# Reading a minibinder's interface with a cyanobacterial nuclease

The starting design is a 64-residue minibinder that lays two helices against a nuclease from Cyanophyceae. Every structure and outcome here comes from computation, with no affinity measured.

Target sequence: MLLTACQSMVPSQGLTVAVKGIMSGREFEVEGTTAAPDVTERIRLEGIDVPDVRQQPWGEAAKAQLEQQLRNQTVLLETDAEPRDAIGRRLAYVWQNGVLLNEMMVAKGYAIVTPHLPNSKYDQRLLHAQEYARVLGLGVWNPAQPLRVSPAEFRSQRRQERVGRGE

Starting design: MLEEIKKAYLFNKEFLKKAEKKLEEFKKFADSSDSAAKKKIKYQEDEIAFLRDNIEYLEKKYFQ

The two are predicted to dock like this:
Amino acid sequence: MLLTACQSMVPSQGLTVAVKGIMSGREFEVEGTTAAPDVTERIRLEGIDVPDVRQQPWGEAAKAQLEQQLRNQTVLLETDAEPRDAIGRRLAYVWQNGVLLNEMMVAKGYAIVTPHLPNSKYDQRLLHAQEYARVLGLGVWNPAQPLRVSPAEFRSQRRQERVGRGE
Amino acid sequence: MLEEIKKAYLFNKEFLKKAEKKLEEFKKFADSSDSAAKKKIKYQEDEIAFLRDNIEYLEKKYFQ
């Protein structure tokens, strides 16, 4: 069946929230997901992973980039089929002024794409943004400051080091 | 866009050569049983592998 309506760059439905704090390049805290005042909630950018803040230089760079975009701002949260991760964080595509921030973070080289079925709505856009960053050597793809290991592998290596030291 | 891609490709090759030379020189004098030396070798090997993967990706997609 031919779809007669164009999909908007900005979704027609979503939850507008106020940004309260930035935890990393992929996780931030918001207010306004419920009617109750002063209730905050953690948001994880869906479809991407970013270097750990201890994975220098890109972890702090990714956090700073997200903070620059989101400090004192409101954003539109769009959810996919699975709205929360295993620990209860809201998984969202995050929109600001017509820009998909998940895609922007990847295109600038601050994030890598991590597909997460069944949530796949923007996978093609995210993969295209990653190709753009990779072929142009932006951010984590910069050969002068290469990422070396994926964010997931970095976290795994740190976990093993802490266990080996009894920490 | 192709000129920018070519520039990034050449940068990857340049930094790969530097990384390979750095590891080769370190190995000439390093005690391979020393844990600090093992960590430095792995750090350099991870860098080399990352750069090689990027070069192979670019060659397959744009240059071969």

The binder's first helix runs past the target's Val135 and Leu136 to a loop bearing Pro143 and Ala144. Its second helix follows that loop from Trp141 to Val149 and also meets the target's Glu131, Arg134 and Val135. Each trial mutates the baseline, the best design so far, and is compared with it.

## Trial 1: R52K

The binder's Arg52, in the second helix, has no lasting contact with the target. Can R52K, which keeps the positive charge, make a difference?

The variant is predicted to bind better and becomes the baseline. Lys52 also stays clear of the target, and the binder's Ala8 loses its contact with target Leu136, so the contacts do not explain the gain.

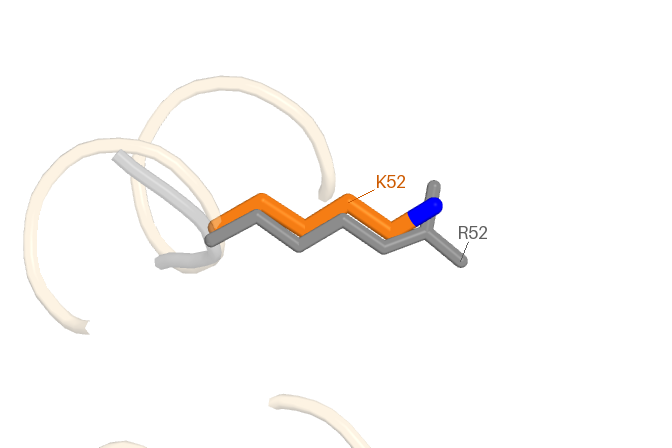
R52K, with the old side chain in gray and the new in orange; target residues, blue in these close-ups, are too distant to appear. The close-ups each come from a single predicted structure, whose polar contacts are dashed; the text goes by what most predictions agree on, which may be fewer bonds.

## Trial 2: F15E and Y43E

The binder's Phe15 rests on target Pro143 and Ala144, while its Tyr43 lies against target Arg148 and hydrogen-bonds to it. What happens when F15E and Y43E turn both rings into acids?

Computed binding goes down sharply, and the baseline stands. The variant has no reliable placement on the target. A charge probably suits the nonpolar proline and alanine poorly, though this pair cannot apportion the blame.

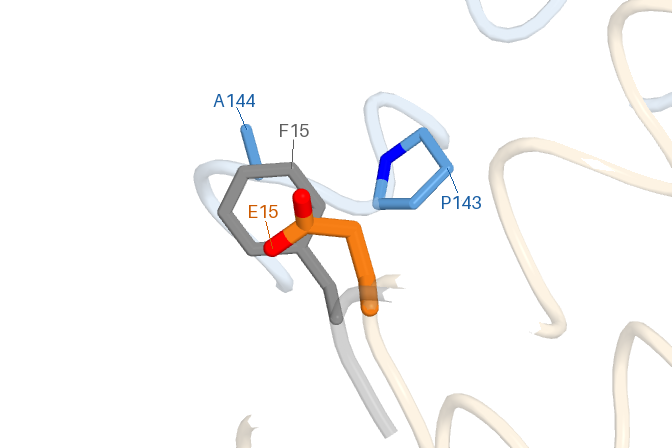
F15E beside target Pro143 and Ala144.

## Trial 3: F50M and Y57H

In the second helix, Phe50 nestles among target Trp141, Pro146, Leu147 and Arg148, and Tyr57 leans on target Arg134. Can F50M and Y57H do the same jobs?

This design is predicted to bind far worse and is dropped. Met50 keeps Trp141 and Pro146 but loses Leu147 and Arg148. His57 still meets Arg134 and adds a hydrogen bond to target Glu131, while binder Glu4 settles against target Leu136. Losing the broad phenyl ring may outweigh these additions, but neither mutation is isolated.

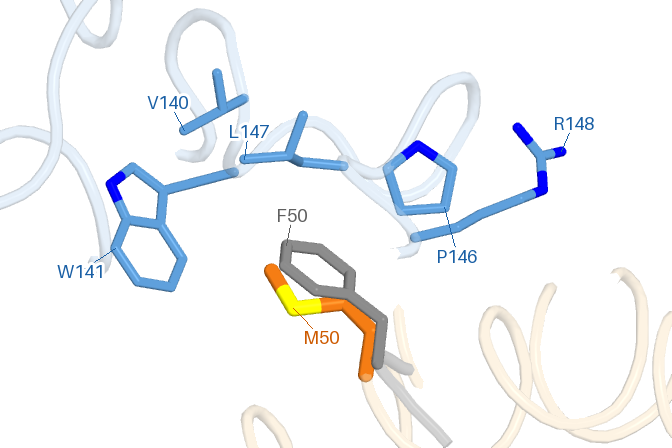
F50M among target Val140, Trp141, Pro146, Leu147 and Arg148.

## Trial 4: Y43E

Y43E now comes alone, replacing the binder tyrosine that lies along target Arg148 and hydrogen-bonds to it. Does an acid make a good partner for that arginine?

Predicted binding is reduced, so Tyr43 stays. Glu43 only grazes Arg148, suggesting that opposite charge cannot replace the ring's reach and flat surface. The loss is smaller than in trial 2, which implies that F15E added to the damage there.

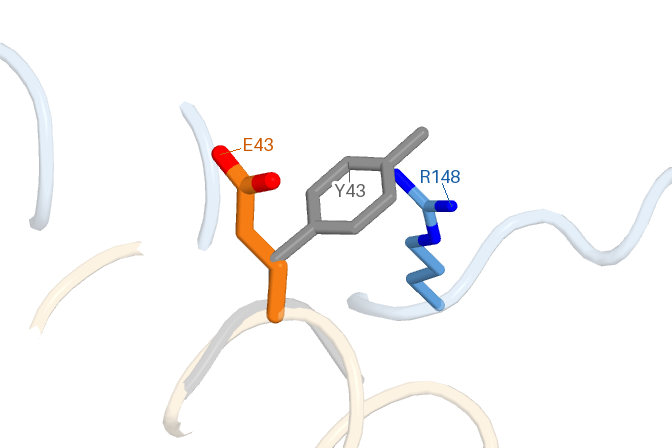
Y43E next to target Arg148.

## Trial 5: E47Y and F50I

The binder's Glu47 touches target Pro146 and forms a salt bridge with Arg148, one helical turn from Phe50 and its seat between Trp141 and Arg148. How do E47Y and F50I fare together?

The pair is predicted to bind worse and is set aside. Tyr47 gives up the salt bridge but hydrogen-bonds to the backbone of target Pro143. Ile50 reaches only Pro146 and Arg148. Among other shifts, binder Asp46 leaves target Arg148 and Val149. Either the lost charge or the smaller, branched side chain could be responsible.

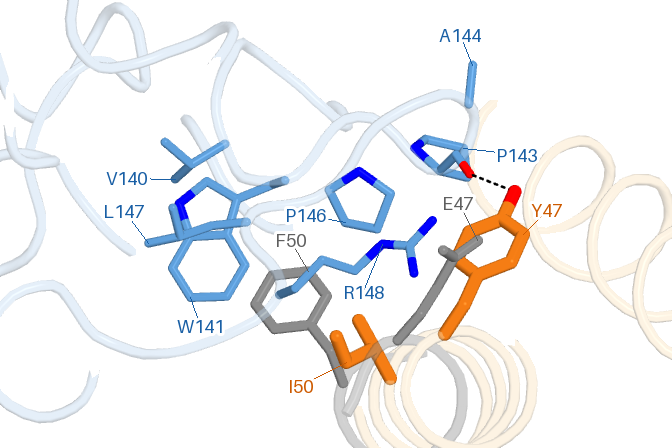
E47Y and F50I along the target loop, including Trp141, Pro143, Pro146 and Arg148.

## Trial 6: F50N

F50N puts a short amide in place of the binder ring that touches target Trp141, Pro146, Leu147 and Arg148. What does this mutation do by itself?

Computed binding falls steeply, and Phe50 is retained. No dependable bound arrangement emerges. Asparagine is probably too small to cover the surface that phenylalanine buries.

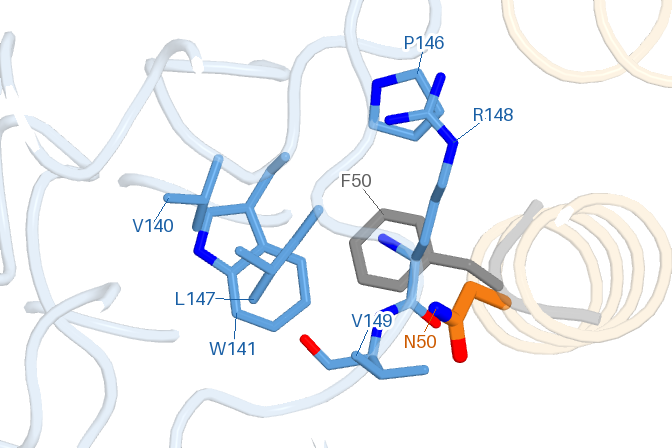
F50N, laid onto the earlier design's pose, near target Trp141, Pro146, Leu147 and Arg148.

## Trial 7: E4L and F15I

In the first helix, Glu4 just brushes target Leu136, and Phe15 covers target Pro143 and Ala144. Will the aliphatic side chains of E4L and F15I suit these nonpolar partners?

Predicted binding is greatly reduced, and neither mutation is kept. Leu4 does meet Leu136, but Ile15 holds only Pro143, and binder Lys61 no longer lies against target Glu131. Poorer coverage of the loop is a plausible cause, although E4L may contribute.

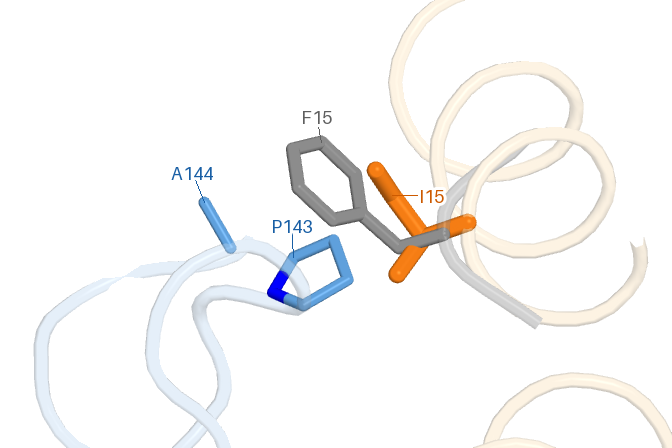
F15I facing target Pro143 and Ala144.

## Trial 8: E4Q

E4Q removes the charge from binder Glu4, at the fringe of target Leu136, while preserving its length. Does that matter?

Predicted binding is essentially unchanged, so the baseline remains. Gln4 makes fuller contact with Leu136, but this peripheral contact seems to be worth little.

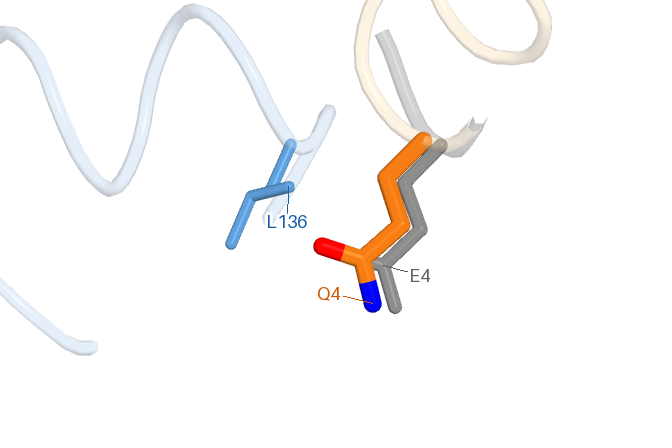
E4Q alongside target Leu136.

## Trial 9: F11Y and L51Y

In the baseline, Phe11 touches target Pro143 and Ala144, and Leu51 meets Pro143 from the other helix. What comes of placing tyrosines at both with F11Y and L51Y?

Computed binding holds about level, and the pair is not adopted. Tyr11 keeps only Pro143. Tyr51 touches Pro143 and target Pro146 and hydrogen-bonds to the Pro143 backbone. There appears to be room for a larger residue at 51, though the two mutations could offset each other.

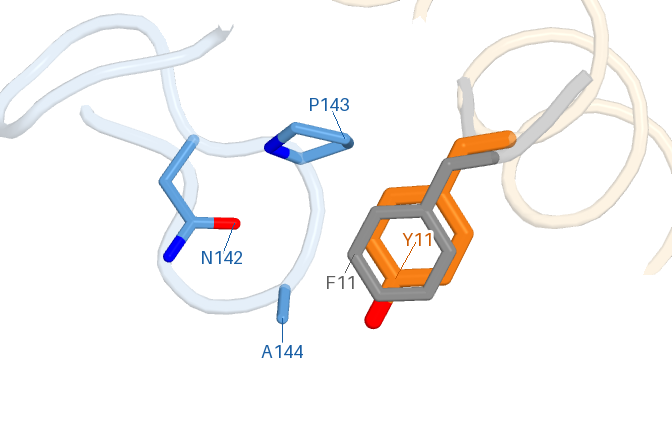
F11Y near target Asn142, Pro143 and Ala144.

## Trial 10: L51A

L51A trims the binder's Leu51, whose only target partner is Pro143, to a methyl group. How much rides on that contact?

The variant is predicted to bind much worse and is discarded. It finds no convincing position on the target. Since tyrosine was tolerated here, the likely requirement is enough bulk to reach the proline, and perhaps to support the binder's own helices.

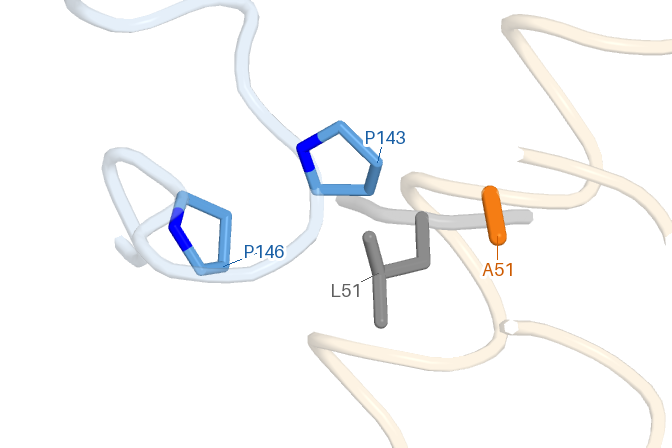
L51A opposite target Pro143 and Pro146.

## Trial 11: F15Y and D46N

F15Y adds a hydroxyl to the binder ring over target Pro143 and Ala144. D46N neutralizes binder Asp46, which touches target Arg148 and Val149. How does the interface take two such close substitutions?

Computed binding goes down a long way, leaving the baseline in place. Tyr15 retains both partners, but Asn46 loses Val149, and binder Phe50 slips away from target Leu147 and Arg148. The grip on this end of the loop seems to loosen, though either mutation could be the cause.

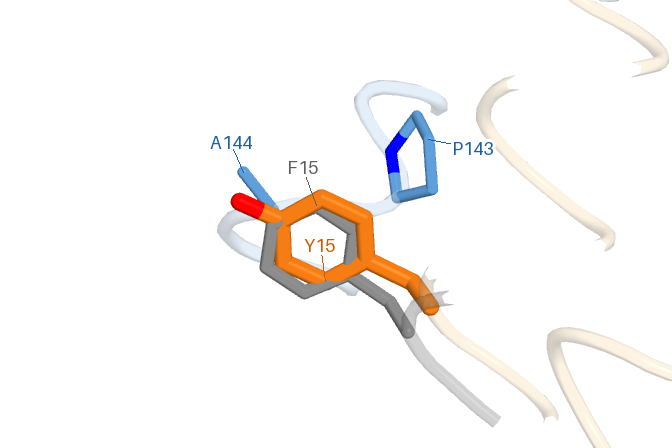
F15Y with target Pro143 and Ala144.

## Trial 12: F26Q and K61R

The binder's Phe26, in the first helix, makes no persistent target contact, while Lys61, late in the second, forms a salt bridge with target Glu131. What follows from F26Q and K61R?

Predicted binding is improved, and both mutations enter the baseline. Gln26 remains off the interface, Arg61 preserves the salt bridge, and binder Ala8 regains target Leu136. Arginine's broad charged group may pair more readily with glutamate, but the contacts change little and neither mutation can claim the credit alone.

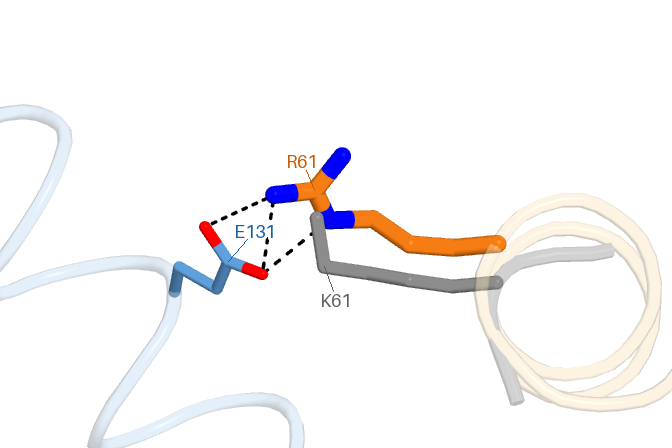
K61R beside target Glu131.

## Trial 13: A8N

The binder's small Ala8 touches Leu136 at the end of a target helix. Is there a place here for the polar amide of A8N?

The design is predicted to bind better, so Asn8 is carried forward. It keeps Leu136 and hydrogen-bonds to the backbone of target Arg134 and Val135. Binder Met1 also meets Leu136, while Phe11 eases off target Pro143. A helix's last turn leaves carbonyl oxygens without their usual partners, and asparagine probably has the right length to supply hydrogen bonds to them.

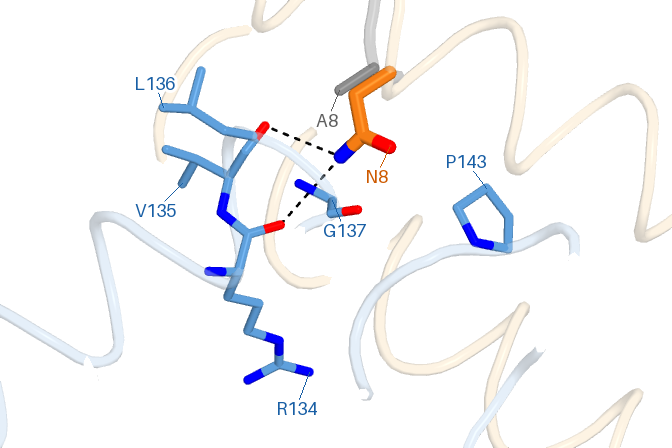
A8N amid target Arg134, Val135, Leu136, Gly137 and Pro143.

## Trial 14: F50Q

F50Q offers a longer amide than asparagine in place of binder Phe50, which contacts target Trp141, Pro146, Leu147 and Arg148. Can glutamine serve this stretch of loop?

Computed binding goes down, and the baseline keeps its phenylalanine. Gln50 hydrogen-bonds to the backbone of target Val140, Leu147 and Arg148, but its only close packing is with Pro146. Those bonds apparently fail to repay the loss of the ring, in keeping with the declines seen in the methionine, isoleucine and asparagine variants.

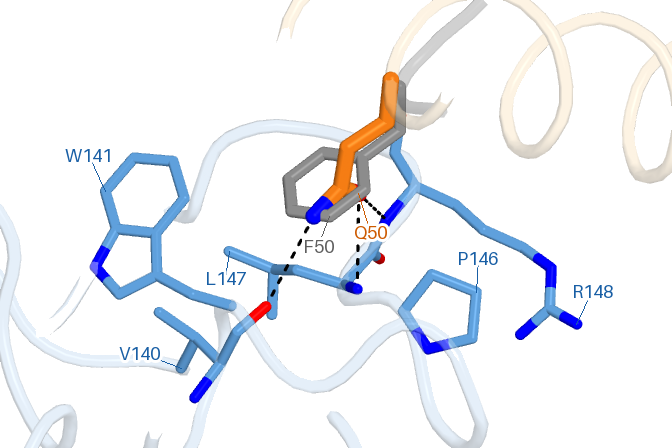
F50Q surrounded by target Val140, Trp141, Pro146, Leu147 and Arg148.

## Trial 15: L10A and D46E

L10A shortens a first-helix leucine that has no regular target contact. D46E lengthens the binder acid lying against target Arg148 and Val149. What is the net effect?

Predicted binding stays about the same, and neither is taken up. Ala10 remains out of contact. Glu46 gains a salt bridge to Arg148 and a hydrogen bond to target Gln157, but binder Tyr43 loses its hydrogen bond to Arg148 and Glu47 its salt bridge. The arginine seems simply to trade partners.

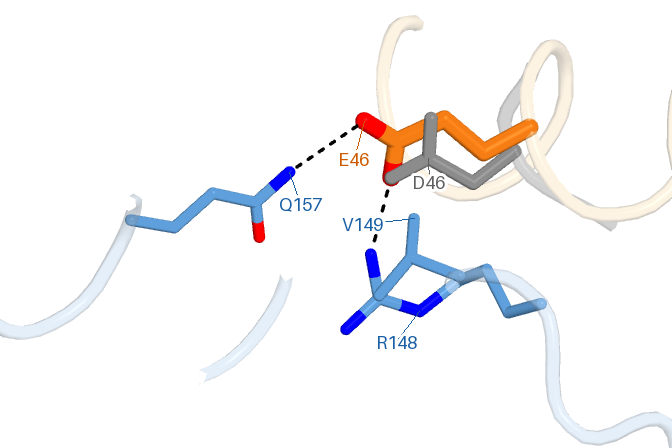
D46E near target Arg148, Val149 and Gln157.

## Trial 16: F11Q and L51A

The binder's Phe11 now only skims target Pro143, while Leu51 still sits against it. What happens when F11Q accompanies L51A?

This variant is predicted to bind far worse, and the baseline holds. Gln11 hardly reaches Pro143, and Ala51 loses steady contact with the target. Along the binder's second helix, Asp46 loses target Val149, Glu47 its salt bridge to Arg148, and Phe50 its contact with Leu147. Given trial 10, L51A is the likely main cause.

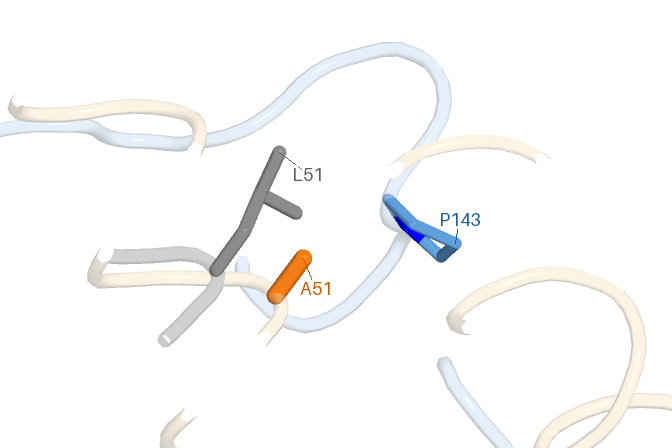
L51A across from target Pro143.

## Trial 17: N8Y

The binder's Asn8 touches target Leu136 and bonds to the backbone of Arg134 and Val135. How does N8Y, a larger hydrogen-bond donor, compare?

Predicted binding is reduced, so Asn8 remains. Tyr8 bonds to the backbone of target Arg134 and Trp141 and touches Arg134, Val135, Gly137 and Pro143. However, binder Met1 loses target Leu136, and Leu58 loses Val135. The ring may wedge its neighbours away, whereas compact asparagine fits among them.

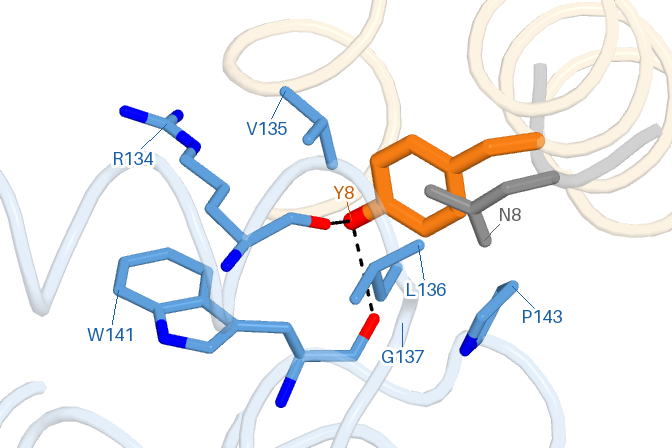
N8Y among target Arg134, Val135, Leu136, Gly137, Trp141 and Pro143.

## What this target wants from a binder

The best design comes from trial 13 and carries A8N, F26Q, R52K and K61R. It is predicted to bind far better than the start, with a confidently modelled interface.

Final design: MLEEIKKNYLFNKEFLKKAEKKLEEQKKFADSSDSAAKKKIKYQEDEIAFLKDNIEYLEKRYFQ

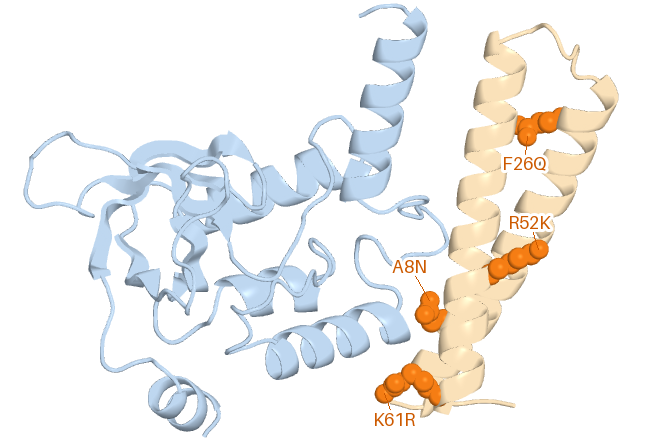
The final complex, with the target pale blue, the binder pale orange and side chains that differ from the start as orange spheres.

The predictions favor broad, mostly nonpolar cover for the target loop from Trp141 to Arg148. The binder's position 50 does best with phenylalanine, and position 51 needs at least leucine-like bulk against Pro143. Phe15 also appears worth keeping, though it was only ever mutated alongside another residue.

At target Arg148, they favor the binder's Tyr43, with acids nearby at 46 and 47, although the evidence for those acids comes from paired mutations. At the end of the target helix, they favor a compact hydrogen-bond donor, Asn8, directed at the backbone of Arg134 and Val135. Arginine at binder position 61 is compatible with target Glu131, but its own benefit is unproven.

The predictions argue against shrinking positions 50 or 51, replacing Tyr43 with an acid, or crowding position 8 with a ring. New hydrogen bonds or salt bridges tend to bring no computed gain when they cost the packing and pairing already in place.